# Designing a nanobody against a cyclophilin-like domain

The starting design is a nanobody (VHH) that rests its CDR loops and part of its framework against a cyclophilin-like domain-containing protein from Sphingomonadaceae. All structures and outcomes here are computed predictions, untested by experiment.

Target sequence: MMTVEIVSGSRSWTVQMNDGPAARDFLAQLPLTLILKDYGGNEKIADLPHPLTRESAPEAVTPQAGDVAFYAPWGNLAIFYRDGHHSPGLIRLGQLRGDAAKFAGTEPLSVTIRRAERSE

Starting nanobody: EVQLVESGGGLVQAGGSLRLSCAASGFDVSKSFNTWYRQAPGKEREWVAAILINGLTDYADSVKGRFTISRDNSKNTVYLQMNSLKPEDTAVYYCNVMLPREYYDVDEYWGQGTQVTVSS

Computed backbone of the complex, before any changes:
């Protein structure tokens, strides 16, 4: 199971990544430091330095709270803390574990995103 | 009114080059998400290349290093430069545009297609 951590100060979130080509492209760009900005009261967004492949991507996705996605037209990561609308060009990458409402709020979040370490 | 007119297809020997054009009217290509797809007879349509609204580009693995997508804003045209062509590249090539009315609210348009035939 591939997982990613999102860290902001003492706060952290775990993302369960799916196995799709776009998710693999995303993992290949990590670690990343981003400023997540609120958009529309239902998600946080930040531009990615490199786009993710549309190989095998669905035409559109209707995002749900907890979804971590890539929006191809603008090249941004999107983390949904509330349900969004049917969106052509949106590609789901994974799901937040736990309560997505932790991302709610109007203030930008400075985060580091990295692959989760495998401890033995 | 939005229109997309593809041109530049034709018959070419393996190893050759072609440049496809997608001339747009009714919108500004610099503000749109532009994609090339292709479809060989009896096969499903396949994503080939994209240029994002922010100008970043991406390519399917099968064409990386051989194909280049670009925009010429002065001519309102998207190009697909295809080098080192192989018989496997034989297909009808379609220009696709997603034009945002709002960030996640896009209109999608397709060209009529242009035939590319690569002989061995």
């Amino acid at each position: 199971m591939m997982t990613v951590e999102i860290v902001s100060g003492s706060r952290s979130w775990t993302v369960q990544m799916n196995d799709g080509p776009a998710a693999r492209d995303f993992l290949a760009q990590l670690p990343l430091t981003l400023i997540l900005k609120d958009y529309g009261g239902n998600e946080k967004i930040a531009d990615l330095p490199h786009p993710l492949t549309r190989e095998s991507a669905p035409e559109a996705v209707t995002p749900q709270a907890g979804d971590v996605a890539f929006y191809a037209p603008w090249g941004n990561l999107a983390i949904f803390y509330r349900d969004g609308h049917h969106s052509p060009g949106l590609i789901r990458l994974g799901q937040l574990r736990g309560d997505a409402a932790k991302f709610a709020g109007t203030e930008p979040l400075s985060v580091t995103i990295r692959r989760a370490e495998r401890s033995e | 009114e939005v229109q997309l007119v593809e041109s530049g297809g034709g018959l070419v020997q393996a190893g050759g080059s072609l440049r496809l054009s997608c001339a747009a009217s009714g919108f500004d290509v610099s503000k749109s998400f532009n994609t090339w797809y292709r479809q060989a007879p009896g096969k499903e349509r396949e994503w080939v290349a994209a240029i994002l609204i922010n100008g970043l580009t991406d390519y399917a693995d099968s064409v990386k290093g051989r194909f280049t997508i670009s925009r010429d804003n002065s001519k309102n045209t998207v190009y697909l430069q295809m080098n080192s062509l192989k018989p496997e590249d034989t297909a009808v090539y379609y220009c696709n545009v997603m034009l945002p009315r709002e960030y996640y609210d896009v209109d999608e348009y397709w060209g009529q297609g242009t035939q590319v035939t690569v002989s061995s």

Numbering is sequential along each chain, without an antibody scheme. The binder's CDR1 and CDR2 meet the target loops around Pro51 and Pro73, while framework Trp47 lies against target Thr53, Arg54 and Glu55. CDR3 sets Tyr103 and Tyr104 against the target's strands and also reaches target Pro88.

## Trial 1

Q: Binder Phe33, in CDR1, lies against target Arg54, Ala72 and Pro73. Tyr103, in CDR3, touches target Tyr39 and Ile45 and hydrogen-bonds with Tyr71, Trp74 and Asn76. What does Phe33Trp + Tyr103Glu do?

A: Predicted affinity decreases sharply, and no reliable pose emerges. Added bulk at 33 or a charge replacing the ring at 103 could be responsible.

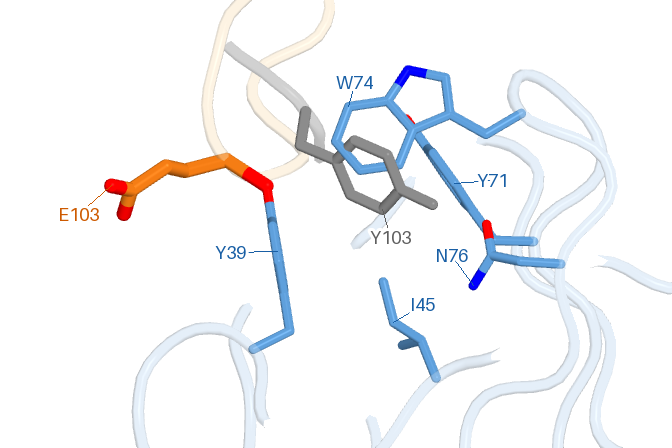
Tyr103Glu, with the old side chain gray, the new one orange, and target residues including Tyr39, Trp74 and Asn76 blue. Only one of the repeated predictions is pictured each time, with dashes for its possible hydrogen bonds; the description keeps to bonds found in a majority of the models.

## Trial 2

Q: What about Phe33Trp alone, enlarging the ring that meets target Arg54, Ala72 and Pro73?

A: The variant is predicted to bind far more weakly. It cannot be placed with confidence, suggesting that the indole is too large here. This change alone could account for the previous result.

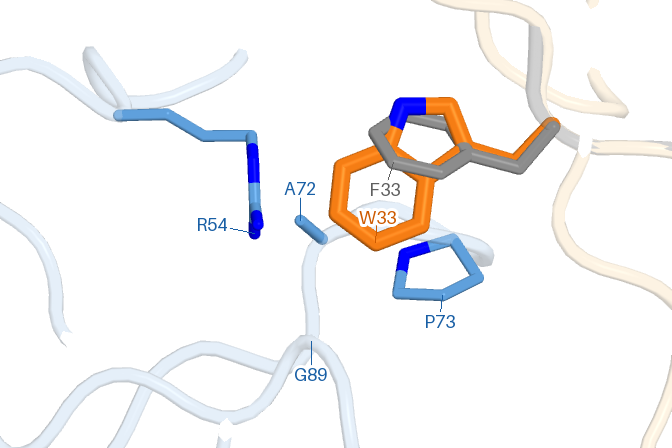
Phe33Trp laid onto the earlier design's pose, beside target Arg54, Ala72 and Pro73.

## Trial 3

Q: Phe33Met offers the same target patch a flexible chain instead of a ring. How does it fare?

A: Predicted affinity decreases. Methionine still reaches target Arg54, Ala72 and Pro73, but a flat ring probably fits better against arginine and proline.

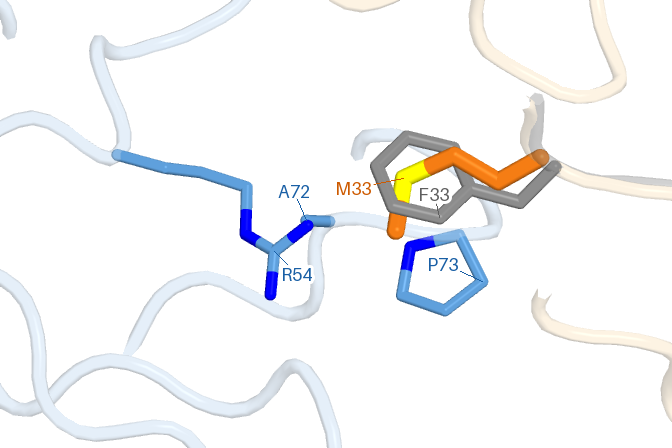
Phe33Met beside target Arg54, Ala72 and Pro73.

## Trial 4

Q: Binder Leu52, in CDR2, rests on target Pro51. What follows from Leu52Met?

A: Predicted affinity decreases greatly. Methionine keeps the proline contact, but binder Ile53 loses its backbone hydrogen bond to target Pro73. The longer side chain may nudge CDR2 out of position.

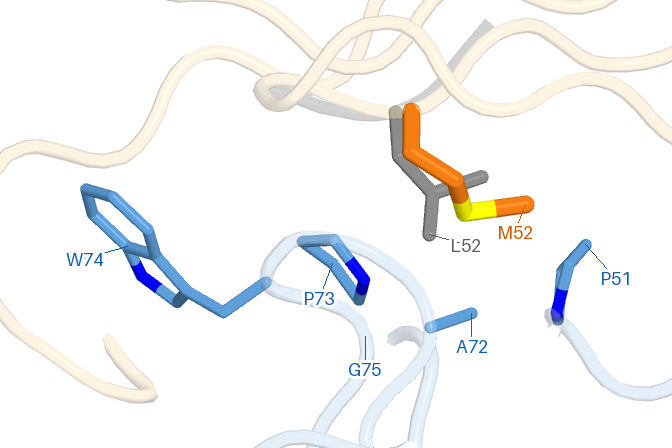
Leu52Met near target Pro51, Pro73 and Trp74.

## Trial 5

Q: Binder Leu56, in CDR2, also touches target Pro51, and Val106, in CDR3, touches target Pro88. What is the effect of Leu56Ile + Val106Trp?

A: The pair is predicted to bind much more weakly, with no dependable pose. Both positions stay hydrophobic, so shape or size is the likely problem, though either change could be the cause.

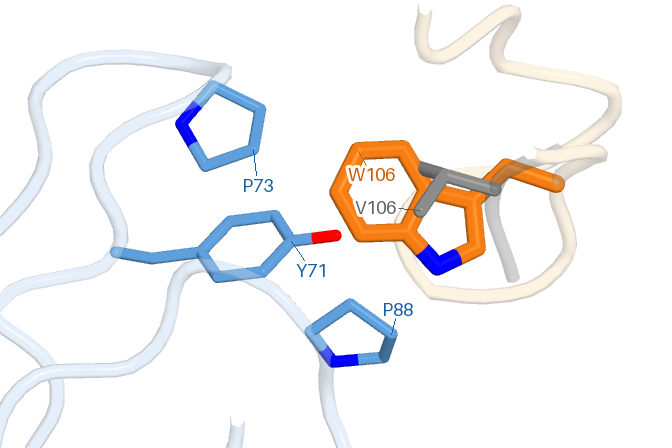
Val106Trp near target Tyr71, Pro73 and Pro88.

## Trial 6

Q: Leu56Asn + Val106Ile puts an amide by target Pro51 and a slightly larger branched chain by target Pro88. What happens?

A: There is a large decrease in predicted affinity. Asn56 still meets Pro51, but Ile106 leaves Pro88 and only grazes target Tyr71, Pro73 and Trp74. Binder Ile53 loses its hydrogen bond and packing with target Pro73, and binder Asp58 comes off Pro51, suggesting that CDR2 shifts.

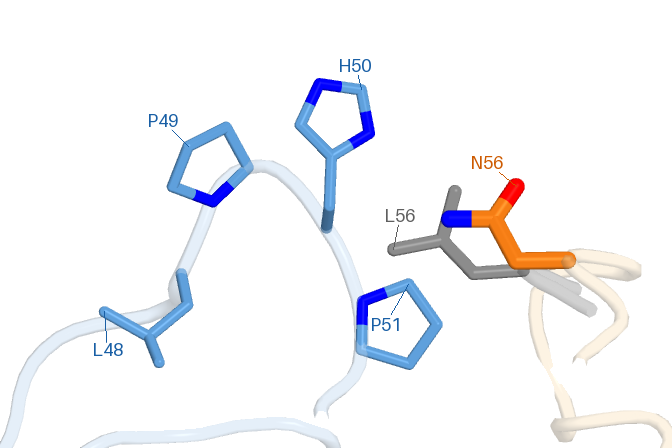
Leu56Asn near target Pro49, His50 and Pro51.

## Trial 7

Q: Binder Ile53, in CDR2, nestles against target Pro73 and Trp74 and bonds backbone to backbone with Pro73. What does Ile53Val do?

A: Predicted affinity decreases steeply, and the pose becomes uncertain. Valine is only one carbon smaller, so this spot seems to need isoleucine's full hydrophobic reach.

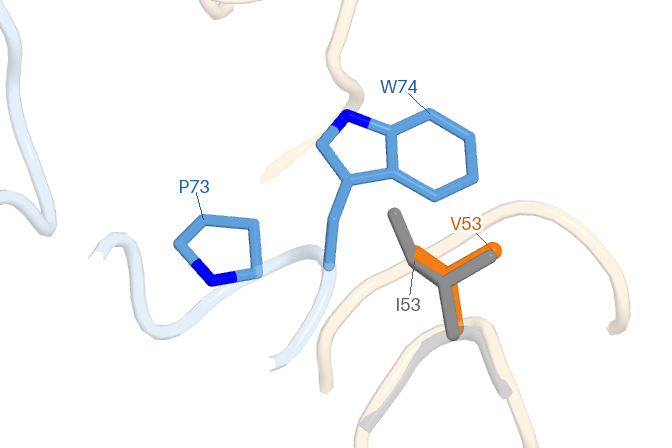
Ile53Val beside target Pro73 and Trp74.

## Trial 8

Q: Binder Leu56 and Asp58 both touch target Pro51 from CDR2. Asp58 also hydrogen-bonds to the backbone of target Thr53 and sits near the like charge of target Asp25. How does Leu56Gly + Asp58Asn fare?

A: It is predicted to bind far more weakly, and no convincing complex forms. Glycine removes a side chain and loosens the loop, which may outweigh any relief from neutralizing Asp58.

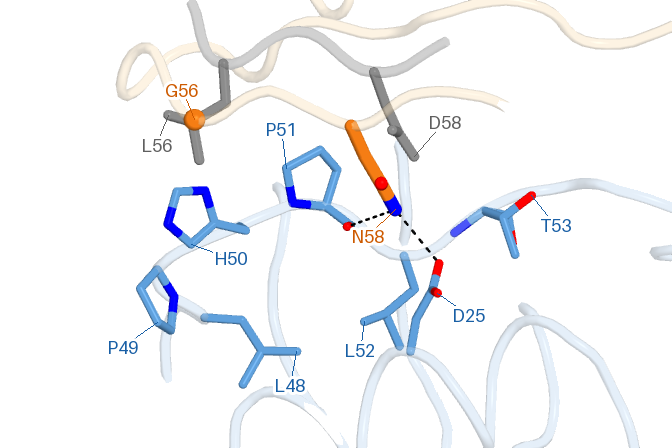
Leu56Gly + Asp58Asn near target Asp25, Pro51 and Thr53.

## Trial 9

Q: In CDR2, Leu52 contacts target Pro51, while Asn54 just brushes target Trp74. What comes of Leu52Val + Asn54Asp?

A: Predicted affinity decreases sharply. Without a trustworthy pose, the contacts cannot show whether the shorter branched chain or the new charge matters more.

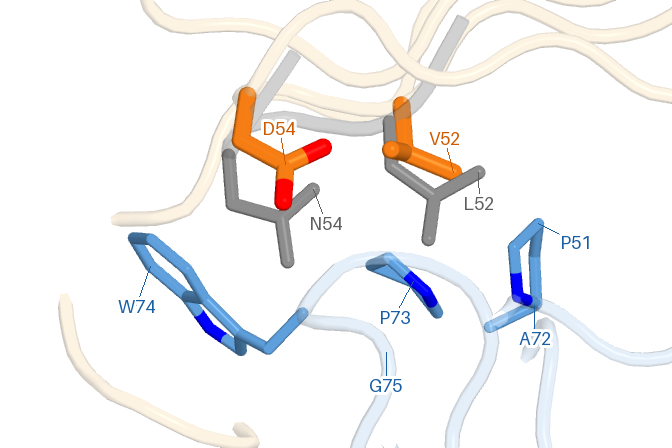
Leu52Val + Asn54Asp near target Pro51, Pro73 and Trp74.

## Trial 10

Q: Binder Tyr104 lies against target Tyr39, Glu43 and Tyr71, hydrogen-bonding to Glu43, and binder Val106 meets target Pro88. What does the CDR3 pair Tyr104Pro + Val106Met do?

A: The design is predicted to bind more weakly. Pro104 makes a backbone hydrogen bond with target Tyr71, and Met106 settles on target Pro73. Binder Tyr103 loses its backbone bonds to target Tyr71 and Trp74. The missing ring and an altered loop shape may both contribute.

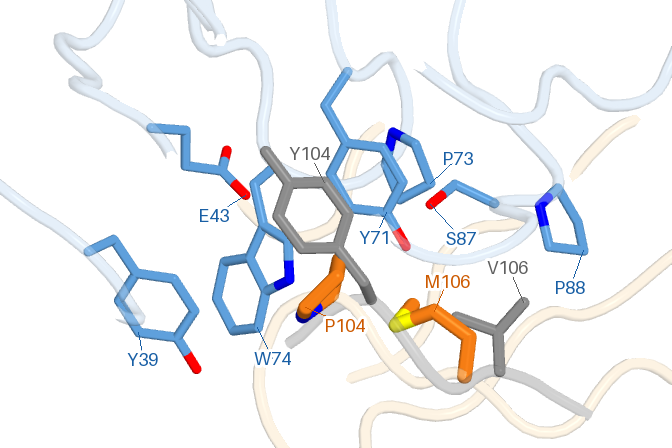
Tyr104Pro + Val106Met near target Tyr39, Glu43, Tyr71 and Pro88.

## Trial 11

Q: Ile53Glu places a carboxylate where isoleucine meets target Pro73 and Trp74. What is the result?

A: Predicted affinity decreases greatly, leaving no reliable pose. A charge probably suits these largely nonpolar rings poorly, and like valine, glutamate cannot reproduce isoleucine's shape.

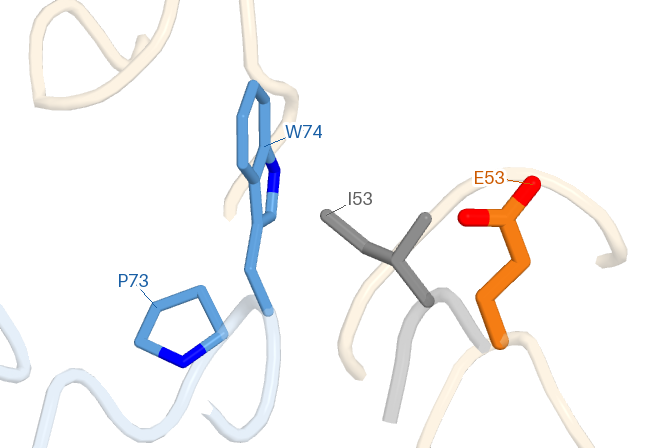
Ile53Glu beside target Pro73 and Trp74.

## Trial 12

Q: Binder Thr57, in CDR2, skims target Pro51, while binder Tyr103 engages target Tyr39, Ile45, Tyr71, Trp74 and Asn76. How does Thr57His + Tyr103Trp compare?

A: Predicted affinity decreases. His57 remains peripheral. Trp103 keeps Tyr39, Ile45 and the backbone bond to Tyr71, but gives up Trp74 and Asn76, making it the likelier cause.

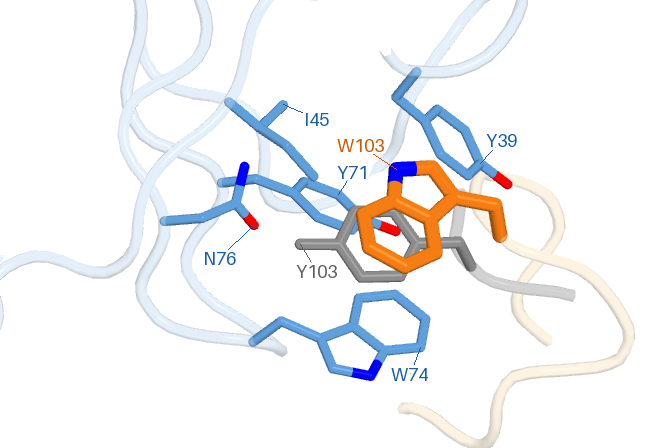
Tyr103Trp among target Tyr39, Ile45, Trp74 and Asn76.

## Trial 13

Q: Phe33Tyr + Leu52Asn adds a hydroxyl to the ring facing target Arg54, Ala72 and Pro73, and replaces the leucine on target Pro51 with an amide. What happens?

A: Predicted affinity increases, and both changes carry forward in the best design so far. Tyr33 keeps the ring's contacts, Asn52 leaves Pro51 to lie lightly along target Ala72 to Gly75, and binder Ala60 gains contact with target Glu55. A small polar residue may suit that loop, but neither change can be credited alone.

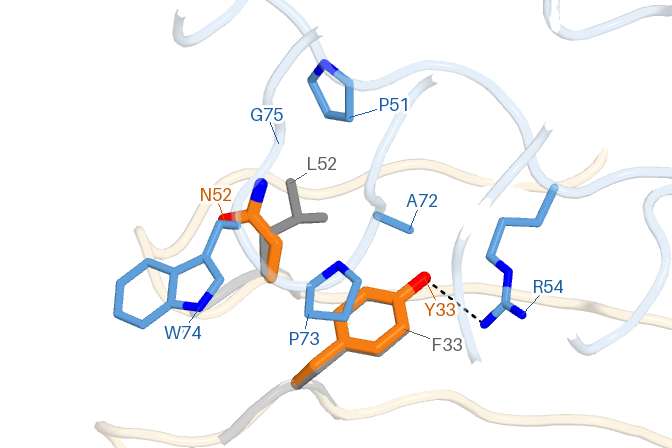
Phe33Tyr + Leu52Asn near target Pro51, Arg54 and Pro73.

## Trial 14

Q: Binder Met98, in CDR3, covers target Pro88 and Gly89. What does Met98Leu do?

A: Predicted affinity is about unchanged, and methionine stays. Leucine touches Pro88 but not Gly89, suggesting that the glycine contact matters little.

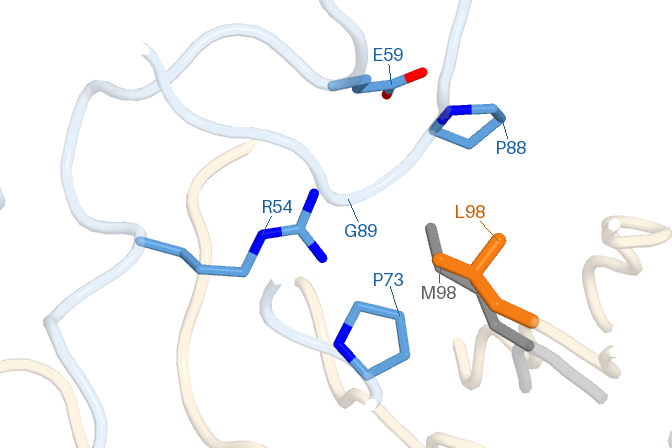
Met98Leu near target Arg54, Pro88 and Gly89.

## Trial 15

Q: Binder Val106 still sits on target Pro88. How does Val106Asp fare?

A: It is predicted to bind far more weakly. Aspartate hydrogen-bonds to target Tyr71 but leaves Pro88, while binder Ile53 and Tyr104 lose their packing against target Pro73 and Tyr39, respectively. The polar bond apparently cannot repay the lost nonpolar contact.

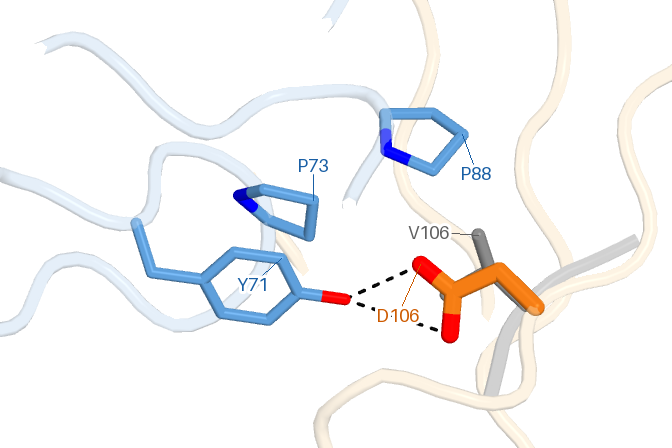
Val106Asp near target Tyr71, Pro73 and Pro88.

## Trial 16

Q: In CDR3, Met98 touches target Pro88 and Gly89, whereas Glu102 has no lasting target partner. What follows from Met98Tyr + Glu102Asp?

A: This variant is predicted to bind more tightly and becomes the best design so far. Tyr98 retains Pro88 and adds a hydrogen bond to target Arg54, while Asp102 grazes target Tyr39. The new bond is a plausible reason, although the changes are not tested separately.

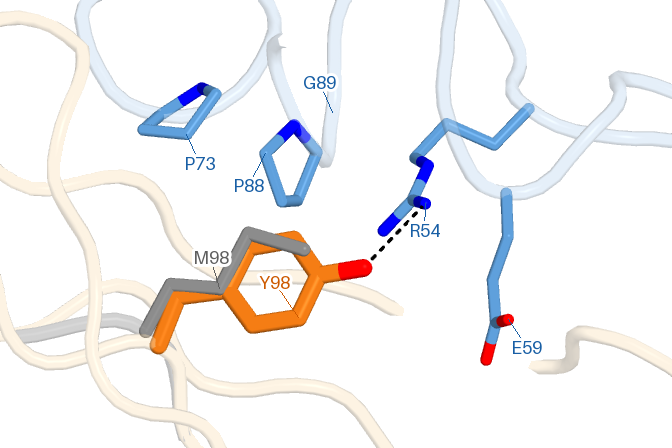
Met98Tyr near target Arg54, Pro88 and Gly89.

## Trial 17

Q: Binder Asp58 touches target Pro51 and bonds to the backbone of target Thr53, close to target Asp25. What does Asp58Ser do?

A: Predicted affinity increases, so the change is kept. Serine only brushes the target's Pro51 and Leu52. Binder Asp61 gains a salt bridge with target Arg24, while binder Ala60 leaves target Glu55. Removing the repulsion with Asp25 probably lets this edge settle. Asp58Asn also removed that charge, but its pairing with Leu56Gly may have hidden any benefit.

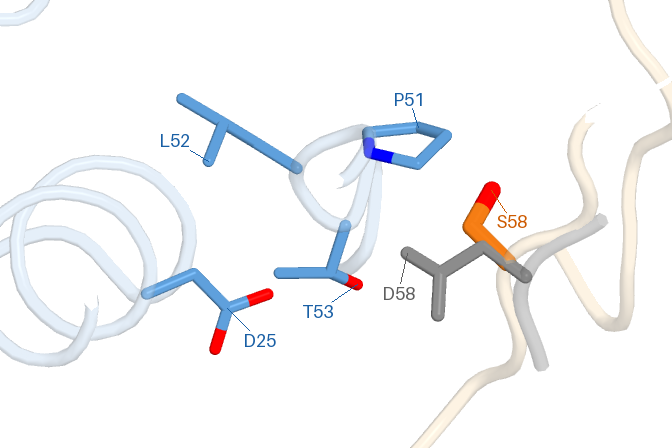
Asp58Ser near target Asp25, Pro51, Leu52 and Thr53.

## Trial 18

Q: Binder Tyr33 lies against target Arg54, Ala72 and Pro73, and Glu108, in CDR3, sits near the like charge of target Glu59. What is the effect of Tyr33Phe + Glu108Asp?

A: Predicted affinity decreases relative to the best design so far. Phe33 keeps the same neighbors, and Asp108 makes no steady contact. However, binder Asp61 loses its salt bridge to target Arg24, and binder Tyr98 its bond to target Arg54. The hydroxyl at 33 may help seat the binder, though shortening residue 108 could also be responsible.

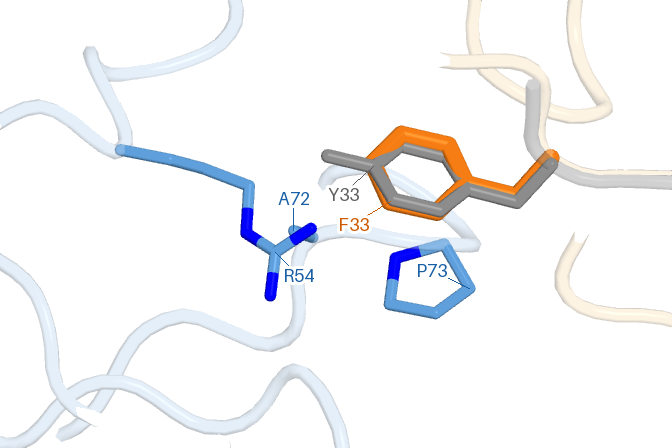
Tyr33Phe beside target Arg54, Ala72 and Pro73.

## The final design

The best design overall comes from trial 17 and carries Phe33Tyr + Leu52Asn + Asp58Ser + Met98Tyr + Glu102Asp. It is predicted to bind far more tightly than the start, with a confidently modelled interface.

Final nanobody: EVQLVESGGGLVQAGGSLRLSCAASGFDVSKSYNTWYRQAPGKEREWVAAININGLTSYADSVKGRFTISRDNSKNTVYLQMNSLKPEDTAVYYCNVYLPRDYYDVDEYWGQGTQVTVSS

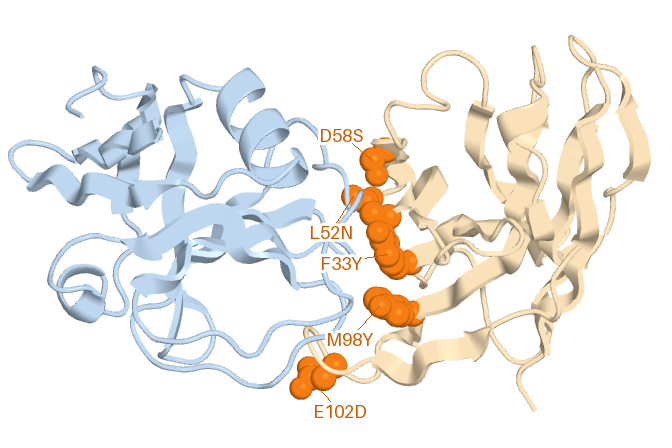
The whole final complex, with the target pale blue, the binder pale orange, and side chains that differ from the start as orange spheres.

## What this target wants from a binder

Around target Pro73 and Trp74, the predictions favor a close fit: isoleucine at binder position 53, with its backbone hydrogen bond intact, and a single aromatic ring at 33, best as tyrosine paired with Asn52. On the target's strands, they favor binder Tyr103 and Tyr104, which combine ring packing with hydrogen bonds to target Asn76 and Glu43.

Binder Leu56 and Val106 supply compact nonpolar contacts with target Pro51 and Pro88, and framework Trp47, never varied, adds further packing. The predictions also favor binder Tyr98, introduced with Asp102, reaching target Arg54, and a small neutral serine at 58 near target Asp25, with binder Asp61 pairing with target Arg24.

They disfavor tryptophan or methionine at 33, methionine at 52, valine or glutamate at 53, and aspartate at 106. Every pair that replaces binder Leu56, Tyr103 or Tyr104 also lowers predicted affinity, so those side chains appear worth preserving.